The target is a resolvase/invertase-type recombinase catalytic domain-containing protein from Pseudomonadota.

Target sequence: MYGLLYGEYFMHVALYARVSTTRQADNDLSIPDQLRQLREWAAANGHLVIQEYVEPGASATDDKRPVFQQMISDAMMKPAAFEVIVIHSLSRFFRDGIEFGVYERKLAKNKVKVVSIT

Starting nanobody, numbered sequentially along the chain: EVQLLESGGGLVQAGDSLRLSCAASGRTSSLYTMGWFRQAPGKEREFVAAIKLRIGRTYYADSVKGRFTISRDNAKNTVYLQMNSLKPEDTAIYYCAAGEKPFAVGGISESEFDYWGQGTQVTVSS

The predicted pose of the binder on its target:
């Protein structure tokens, strides 16, 4: 039972936030608002935030996202730097479902999950 | 409110090793990154090595990869720079630096660092 007590309420998480370049006005949260909500979600679930990643000005449709690429590299460390990547919405993280599937599979090989709080 | 104290510099011969230490004091729980820069006479300060304290990711300048190793002792709030196979071009003042910015960026730049030590001289003679 020791593993269930510690594992259910305590995961190492990374937070990812970026400015949306899409025209979805009802999803246009500022970086501070995104980080506030992500931090609140992590605290409410008993998780430890070990790193925050903030992408300045990059679009979701562009793999030139250097902070995103650094986060993926950190996630693929042996052992992984964190167990969960937490984002506000999938559209801020991936340009489409094909891209999501590629990264989700890559991350799963190192036991890292992506969680969207919306 | 964070102070950095470097030690371990000195005069050595080419091929020798040195270990630099940087002890952080004050409000150290807010630190995310520590690292080393160096400045030779007449040159701009350049990046040497850094470590993201919470995740353990290390970064090295190309000129020192394979020869220098950065490590940390979180219990002592100290980072070390093990410098092996030293060359005359490694001669410089070595500065410890620390940063409070939580997010990671692909390279390491001076803009990530908020606190700087006074420096320790490393001189490598041929």
């Amino acid at each position: 039972m020791y593993g269930l007590l510690y594992g259910e309420y305590f995961m190492h998480v990374a937070l990812y936030a970026r400015v949306s370049t899409t025209r979805q006005a009802d999803n246009d949260l500022s970086i501070p608002d995104q980080l506030r909500q992500l931090r609140e979600w992590a605290a409410a679930n008993g998780h430890l935030v070990i790193q925050e990643y903030v992408e300045p000005g990059a679009s979701a449709t562009d793999d030139k996202r250097p902070v995103f690429q650094q986060m993926i590299s950190d996630a693929m460390m042996k052992p992984a730097a964190f167990e969960v990547i937490v984002i506000h919405s999938l559209s801020r993280f991936f340009r489409d479902g094909i891209e999501f599937g590629v990264y989700e599979r890559k991350l799963a090989k190192n036991k890292v999950k992506v969680v969207s709080i919306t | 409110e964070v102070q950095l104290l470097e030690s371990g510099g000195g005069l050595v011969q080419a091929g020798d090793s040195l270990r630099l230490s940087c002890a952080a004091s004050g409000r150290t729980s807010s630190l995310y990154t520590m690292g080393w820069f160096r400045q030779a006479p007449g040159k701009e300060r350049e990046f040497v090595a850094a470590i993201k304290l919470r995740i353990g990711r290390t970064y090295y300048a190309d000129s020192v990869k394979g020869r220098f190793t950065i490590s940390r002792d979180n219990a002592k709030n100290t980072v070390y720079l093990q410098m092996n196979s030293l060359k005359p071009e490694d001669t410089a003042i070595y500065y410890c630096a620390a940063g409070e910015k939580p997010f990671a960026v692909g390279g390491i730049s001076e803009s990530e660092f908020d606190y700087w030590g006074q420096g320790t001289q490393v001189t490598v003679s041929s």

Nothing here is measured experimentally: all structures and binding effects are computational predictions.

Problem: The starting binder is our baseline, and it has no reliable modelled position on the target. Is P102L + V105F + G106R, in its CDR3 loop, worth trying?

Solution: Probably not; binding is predicted to fall. The bulkier loop still finds no clear placement, so contacts cannot explain the loss.

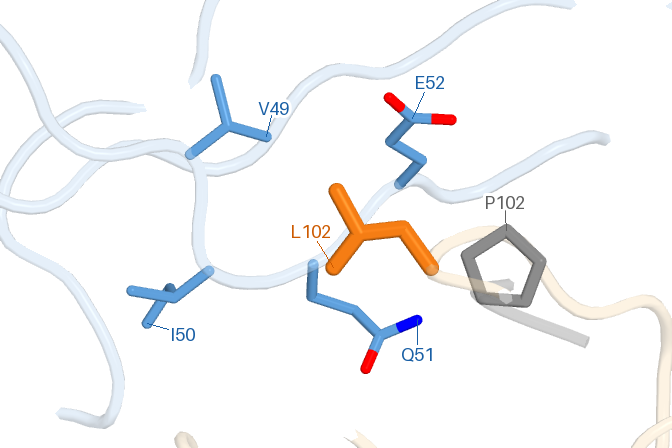
P102L near target Val49, Ile50, Gln51 and Glu52, with the old side chain gray, the new one orange and target residues blue. Dashes in these pictures mark polar contacts in a single prediction; only those that persist from model to model count as bonds in the text.

Problem: Binder Thr33 in CDR1 and Ala104 in CDR3 have no established partners. Does T33S + A104L strengthen binding?

Solution: No, predicted binding gets weaker. The mutant trims one side chain and enlarges another, but its placement stays too uncertain to suggest why.

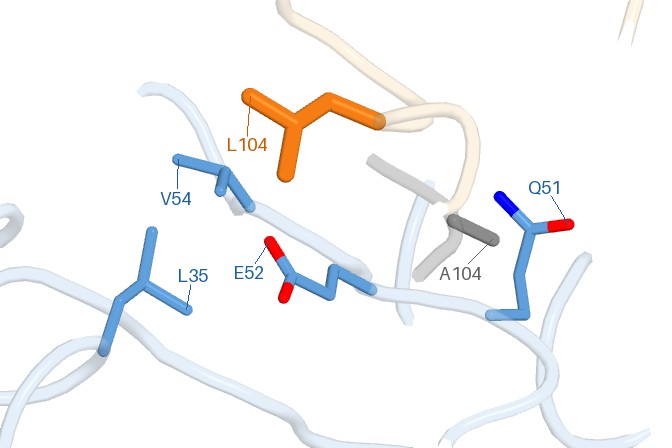
A104L near target Leu35, Gln51, Glu52 and Val54, with the old binder laid onto the new pose.

Problem: Binder Arg54 in CDR2 and Pro102 also lack known contacts. Is R54Q + P102Y a gain or a loss?

Solution: Seemingly a loss, by prediction. Removing a charge and replacing rigid proline with an aromatic residue yields no dependable interface.

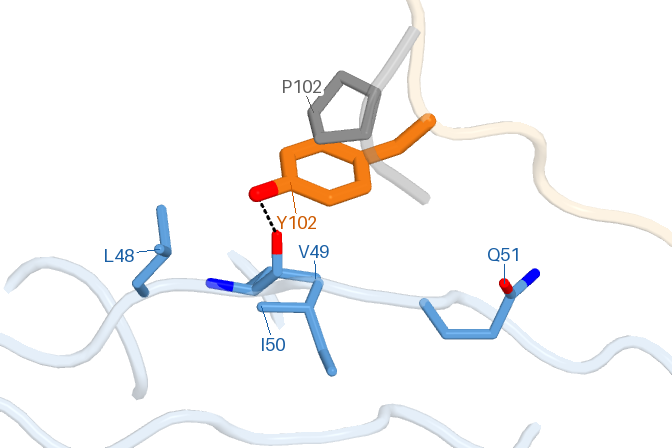
P102Y near target Leu48, Val49, Ile50 and Gln51, with the old binder overlaid on the new pose.

Problem: What about P102Y + V105I + G106I, which enlarges three CDR3 residues with no defined partners?

Solution: Probably not worth it; weaker binding is expected. The complex remains unresolved, so extra hydrophobic bulk here is evidently not enough.

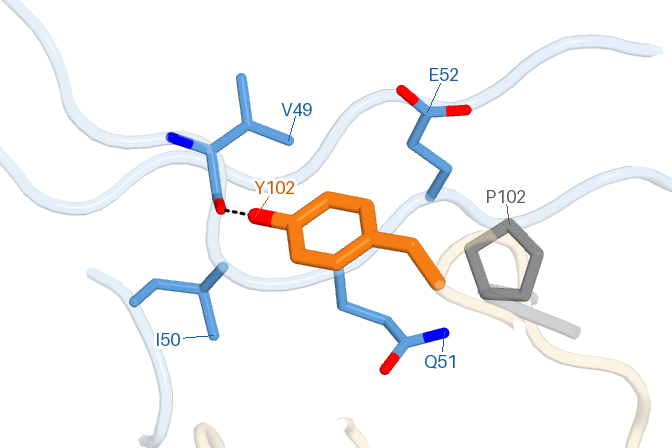
P102Y beside target Val49, Ile50, Gln51 and Glu52.

Problem: Binder Lys52 in CDR2 and Phe103 in CDR3 have no assignable contacts. Does K52N + F103Y strengthen binding?

Solution: Yes, predicted binding is far stronger, and this becomes the baseline. The binder now settles against a target strand and the loop leading into it. Asn52 hydrogen-bonds to target Gln51 and the backbone of Ile50, while Tyr103 rests against Gln51 and bonds to it through its own backbone. A short amide that both donates and accepts hydrogen bonds plausibly fits better than a long, charged lysine, though the mutations are not tested separately.

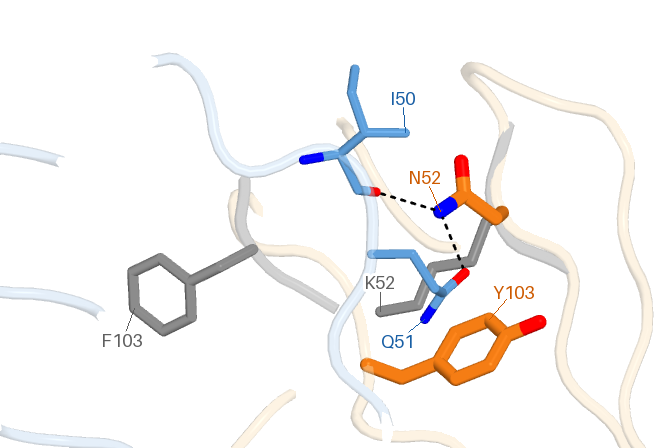
F103Y and K52N with target Ile50 and Gln51, the old binder laid onto the new pose.

Problem: Binder Tyr59 in CDR2 grazes target Gln70, and Ala104 sits against target Glu52. Would you call Y59V + A104L a gain or a loss?

Solution: Seemingly a loss in predicted binding. Leu104 extends to target Leu35 and Val54, and binder Glu112 no longer lies near the like-charged target Glu52, but Val59 has no lasting partner. These mostly favorable-looking changes do not explain the decline.

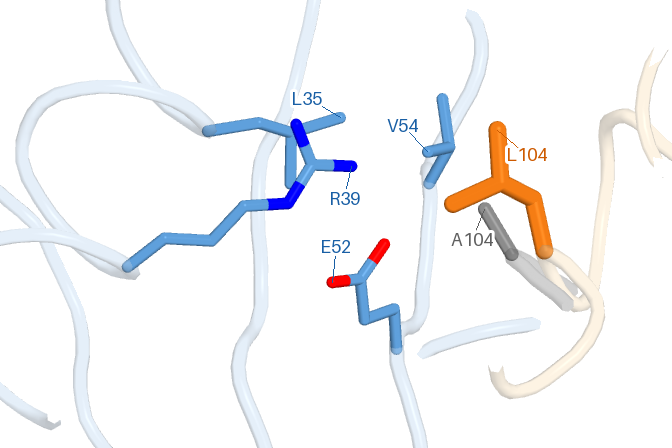
A104L among target Leu35, Arg39, Glu52 and Val54.

Problem: Binder Tyr103 leans on target Gln51 and makes a backbone hydrogen bond to it, while Ala104 touches target Glu52. Is Y103F + A104L worth it?

Solution: Probably, yes. A gain is predicted, and both mutations enter the baseline. The restored Phe103 keeps the backbone bond, and Leu104 nestles among target Leu35, Glu52, Tyr53 and Val54. Binder Glu112 again ends up clear of Glu52. Leucine may cover this largely hydrophobic patch better than alanine, but the previous mutant shows that it does not guarantee a gain.

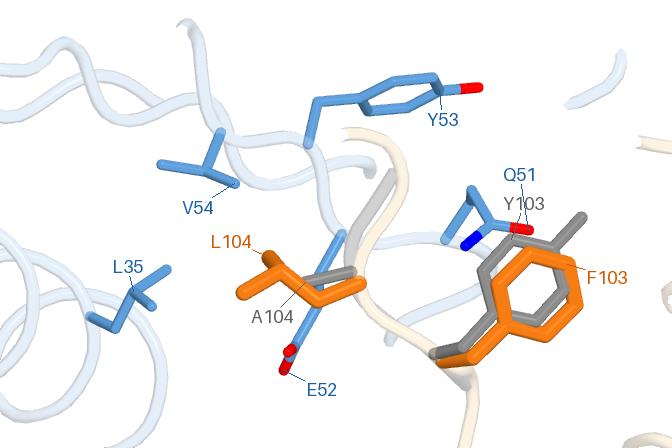
A104L and Y103F with target Leu35, Gln51, Glu52, Tyr53 and Val54.

Problem: Binder Ile55 in CDR2 contacts target Ile50 and Ala81. Binder Val105 lies against target Gln51 and Tyr53, pairing backbone to backbone with Glu52 and Val54. Does I55T + V105A strengthen binding?

Solution: No, predicted binding is far weaker, and the binder loses its defined placement. Both mutations remove hydrophobic surface. Alanine is also less suited to strand geometry than valine, which may loosen the backbone pairing.

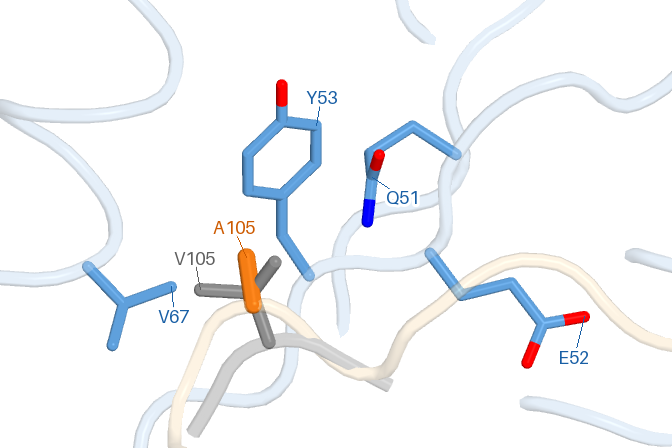
V105A beside target Gln51, Glu52, Tyr53 and Val67.

Problem: Binder Arg54 brushes target Leu48, Leu104 covers the patch around target Leu35, and Gly106 skims target Val54 and Val67. Is R54A + L104F + G106D a gain or a loss?

Solution: Seemingly a large loss in modelled binding. The binder shifts: Ala54 meets target Ile50, Phe104 only grazes target Gln51, and Asp106 finds no steady partner. Binder Tyr32 and Arg57 lose hydrogen bonds to target Val49 and Ser73, respectively. A bulky ring and a new charge on either side of Val105 may disturb its fit against the strand.

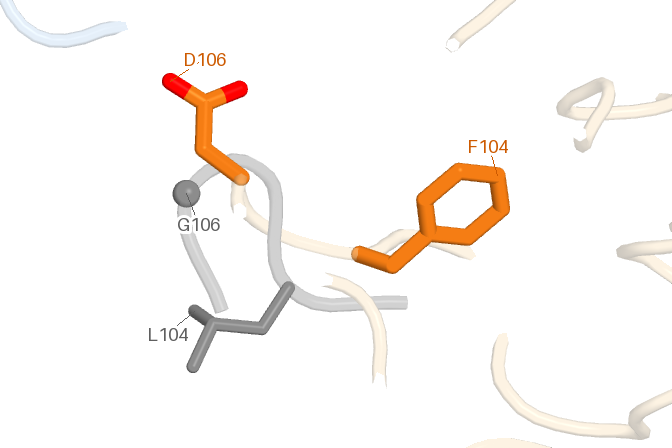
L104F and G106D, with the old binder laid onto the new pose and no target residue close enough to draw.

Problem: Binder Ile55 touches target Ile50 and Ala81, and the backbone of Phe103 bonds to target Gln51. Is I55V + F103G worth a try?

Solution: Probably not; binding is predicted to fall sharply, with no trustworthy complex left. Glycine can still make a backbone bond, but its flexibility may leave CDR3 poorly organized.

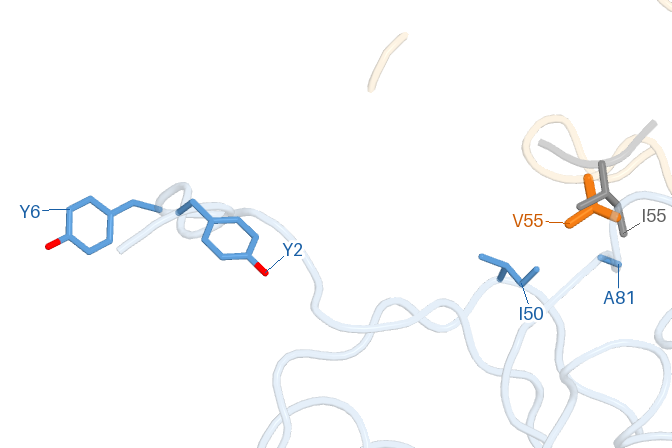
I55V near target Tyr2, Tyr6, Ile50 and Ala81.

Problem: Starting from those same contacts, does I55V + F103M strengthen binding?

Solution: No, predicted binding gets weaker, though less drastically. Val55 retains target Ile50 and Ala81, and Met103 keeps the bond to target Gln51 while adding backbone pairing with Glu52. The contacts do not explain the loss. However, this mutant differs from the previous one only at position 103, so methionine is favored over glycine there, perhaps because it steadies the loop.

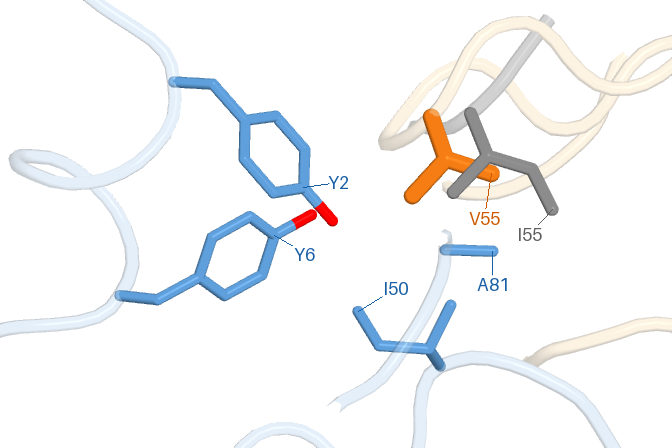
I55V with target Tyr2, Tyr6, Ile50 and Ala81 around it.

Problem: Binder Phe103 bonds to target Gln51, and Leu104 contacts target Leu35, Glu52, Tyr53 and Val54. Which way does F103I + L104D go?

Solution: Seemingly toward a large predicted loss, with the binder's placement now uncertain. Aspartate brings a negative charge toward target Glu52, and isoleucine branches close to the loop's backbone. Either could contribute.

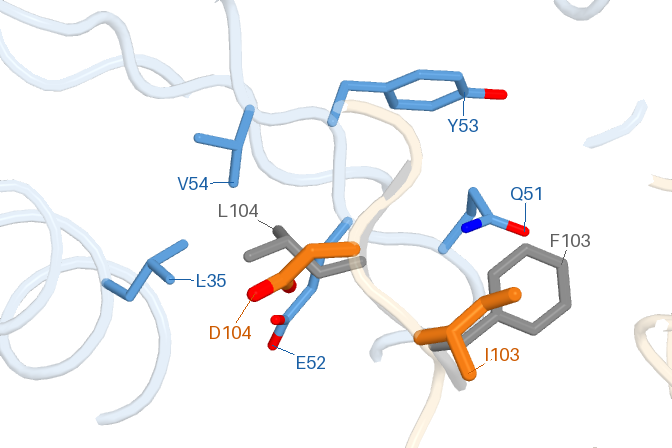
L104D and F103I near target Leu35, Gln51, Glu52, Tyr53 and Val54.

Problem: Binder Tyr32 in CDR1 lies against target Ile50 and hydrogen-bonds to the backbone of Val49 and Ile50. Binder Arg54 brushes target Leu48, while Tyr59 now contacts target Gln70 and bonds to Asp74. Is Y32M + R54I + Y59V worth it?

Solution: Probably, yes. A gain is predicted, and all three join the baseline. Met32 and Ile54 both press against target Ile50, while Val59 makes no lasting contact. Binder Ile55 trades Ile50 for target Gln51, and Arg57 moves from target Ser73 and Met77 to Gln70, bonding to its backbone. Hydrophobic cover for Ile50 may outweigh the lost tyrosine hydrogen bonds, though no single mutation can take the credit.

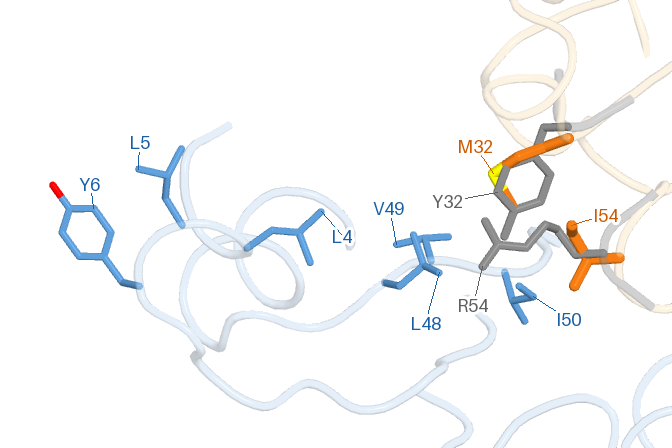
Y32M and R54I near target Leu4, Leu5, Tyr6, Leu48, Val49 and Ile50.

Problem: Binder Pro102 spans target Val49, Ile50 and Gln51, and Phe103 makes its backbone bond to Gln51. Does P102A + F103N strengthen binding?

Solution: No, predicted binding gets much weaker. Asn103 adds a hydrogen bond to target Gln51, but Ala102 no longer reaches Val49. Binder Ile55 replaces Ile54 against target Ile50, and Leu104 loses target Tyr53. Giving up both proline's rigidity and phenylalanine's bulk probably costs more than the new bond repays.

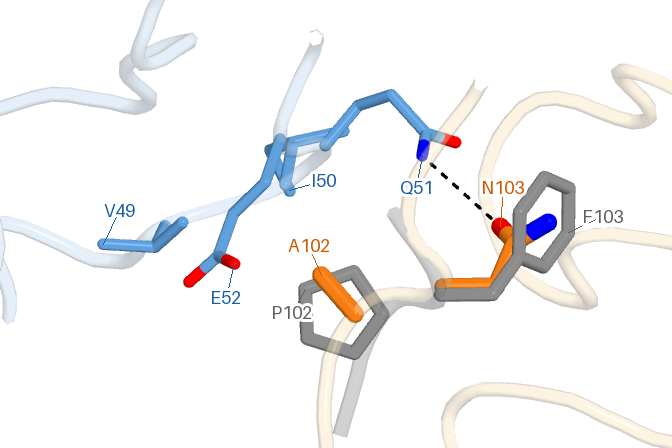
P102A and F103N beside target Val49, Ile50, Gln51 and Glu52.

Problem: Binder Leu104 still covers target Leu35, Glu52, Tyr53 and Val54, while Glu112 in CDR3 has no regular partner. Is L104D + E112Q a gain or a loss?

Solution: Seemingly neither; the prediction is a wash, and the baseline stays. Asp104 touches target Val54 and bonds to its backbone, while binder Val105 loses its own bond there. Gln112 remains unengaged. The new bond and the unchanged net charge may offset the lost packing. Aspartate is thus tolerated at 104 in this setting, so it cannot simply be blamed for the F103I + L104D result.

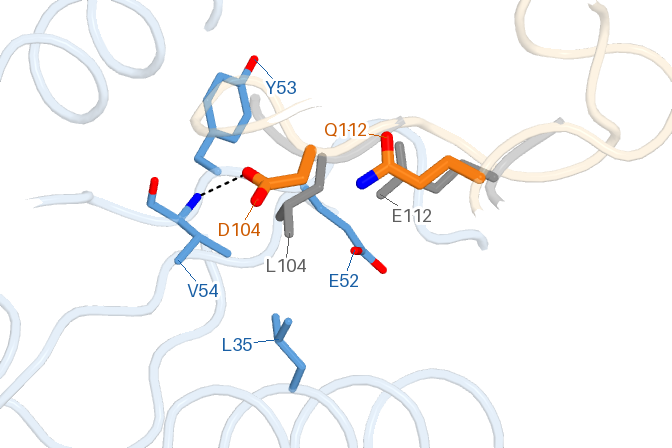
L104D and E112Q with target Leu35, Glu52, Tyr53 and Val54.

Problem: Binder Ile55 now rests on target Gln51 and Ala81, and Phe103 keeps its backbone bond to Gln51. Is I55T + F103H worth making?

Solution: Probably not; binding is predicted to fall steeply. His103 preserves the bond, but Thr55 touches target Ile50 instead. Binder Arg57 loses its bond to target Gln70, and Leu104 loses target Leu35 and Tyr53. Smaller, more polar residues in both loops may unsettle the wider interface.

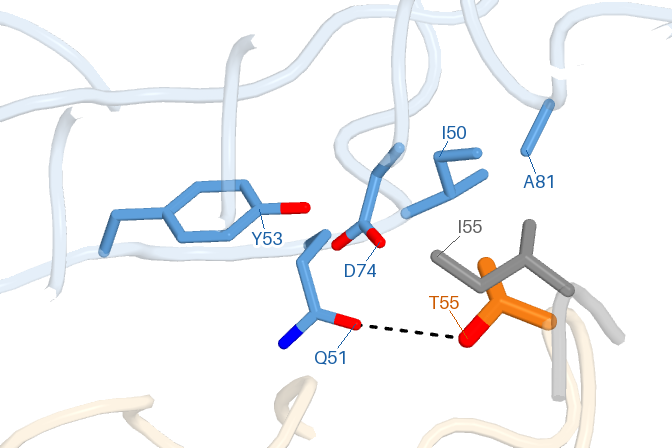
I55T near target Ile50, Gln51, Tyr53, Asp74 and Ala81.

The best design carries Y32M + K52N + R54I + Y59V + A104L. It has a confidently modelled interface and is predicted to bind far better than the start.

Final sequence: EVQLLESGGGLVQAGDSLRLSCAASGRTSSLMTMGWFRQAPGKEREFVAAINLIIGRTVYADSVKGRFTISRDNAKNTVYLQMNSLKPEDTAIYYCAAGEKPFLVGGISESEFDYWGQGTQVTVSS

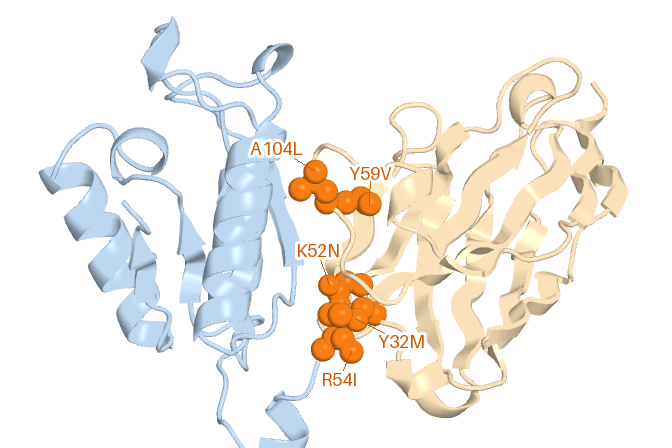
The final complex, with the target pale blue, the binder pale orange and side chains that differ from the start as orange spheres.

The predictions favor a binder that pairs with the target's Gln51–Val54 strand and covers the hydrophobic residues beside it. In CDR3, that means rigid Pro102 over target Val49 to Gln51, a large, mostly nonpolar residue such as Phe103, and strand-friendly Val105 pairing with target Glu52 and Val54. Leu104 suits the patch around target Leu35, although aspartate does about as well when accompanied by Gln112.

Elsewhere, the favored arrangement has a short amide, Asn52, bonding to target Ile50 and Gln51. Hydrophobic Met32 and Ile54 cover Ile50, and Ile55 reaches target Gln51 and Ala81. Positively charged Arg57 contacts target Gln70 and forms a salt bridge with Asp74.

The predictions discourage replacing binder Pro102, shrinking Ile55 or Val105, enlarging Gly106, and putting glycine or a smaller polar residue at 103. Each of those changes comes paired with others, so they are cautions rather than firm rules. Extra hydrogen bonds alone are a poor guide here: the predictions appear to reward them only while the surrounding packing and loop shape hold.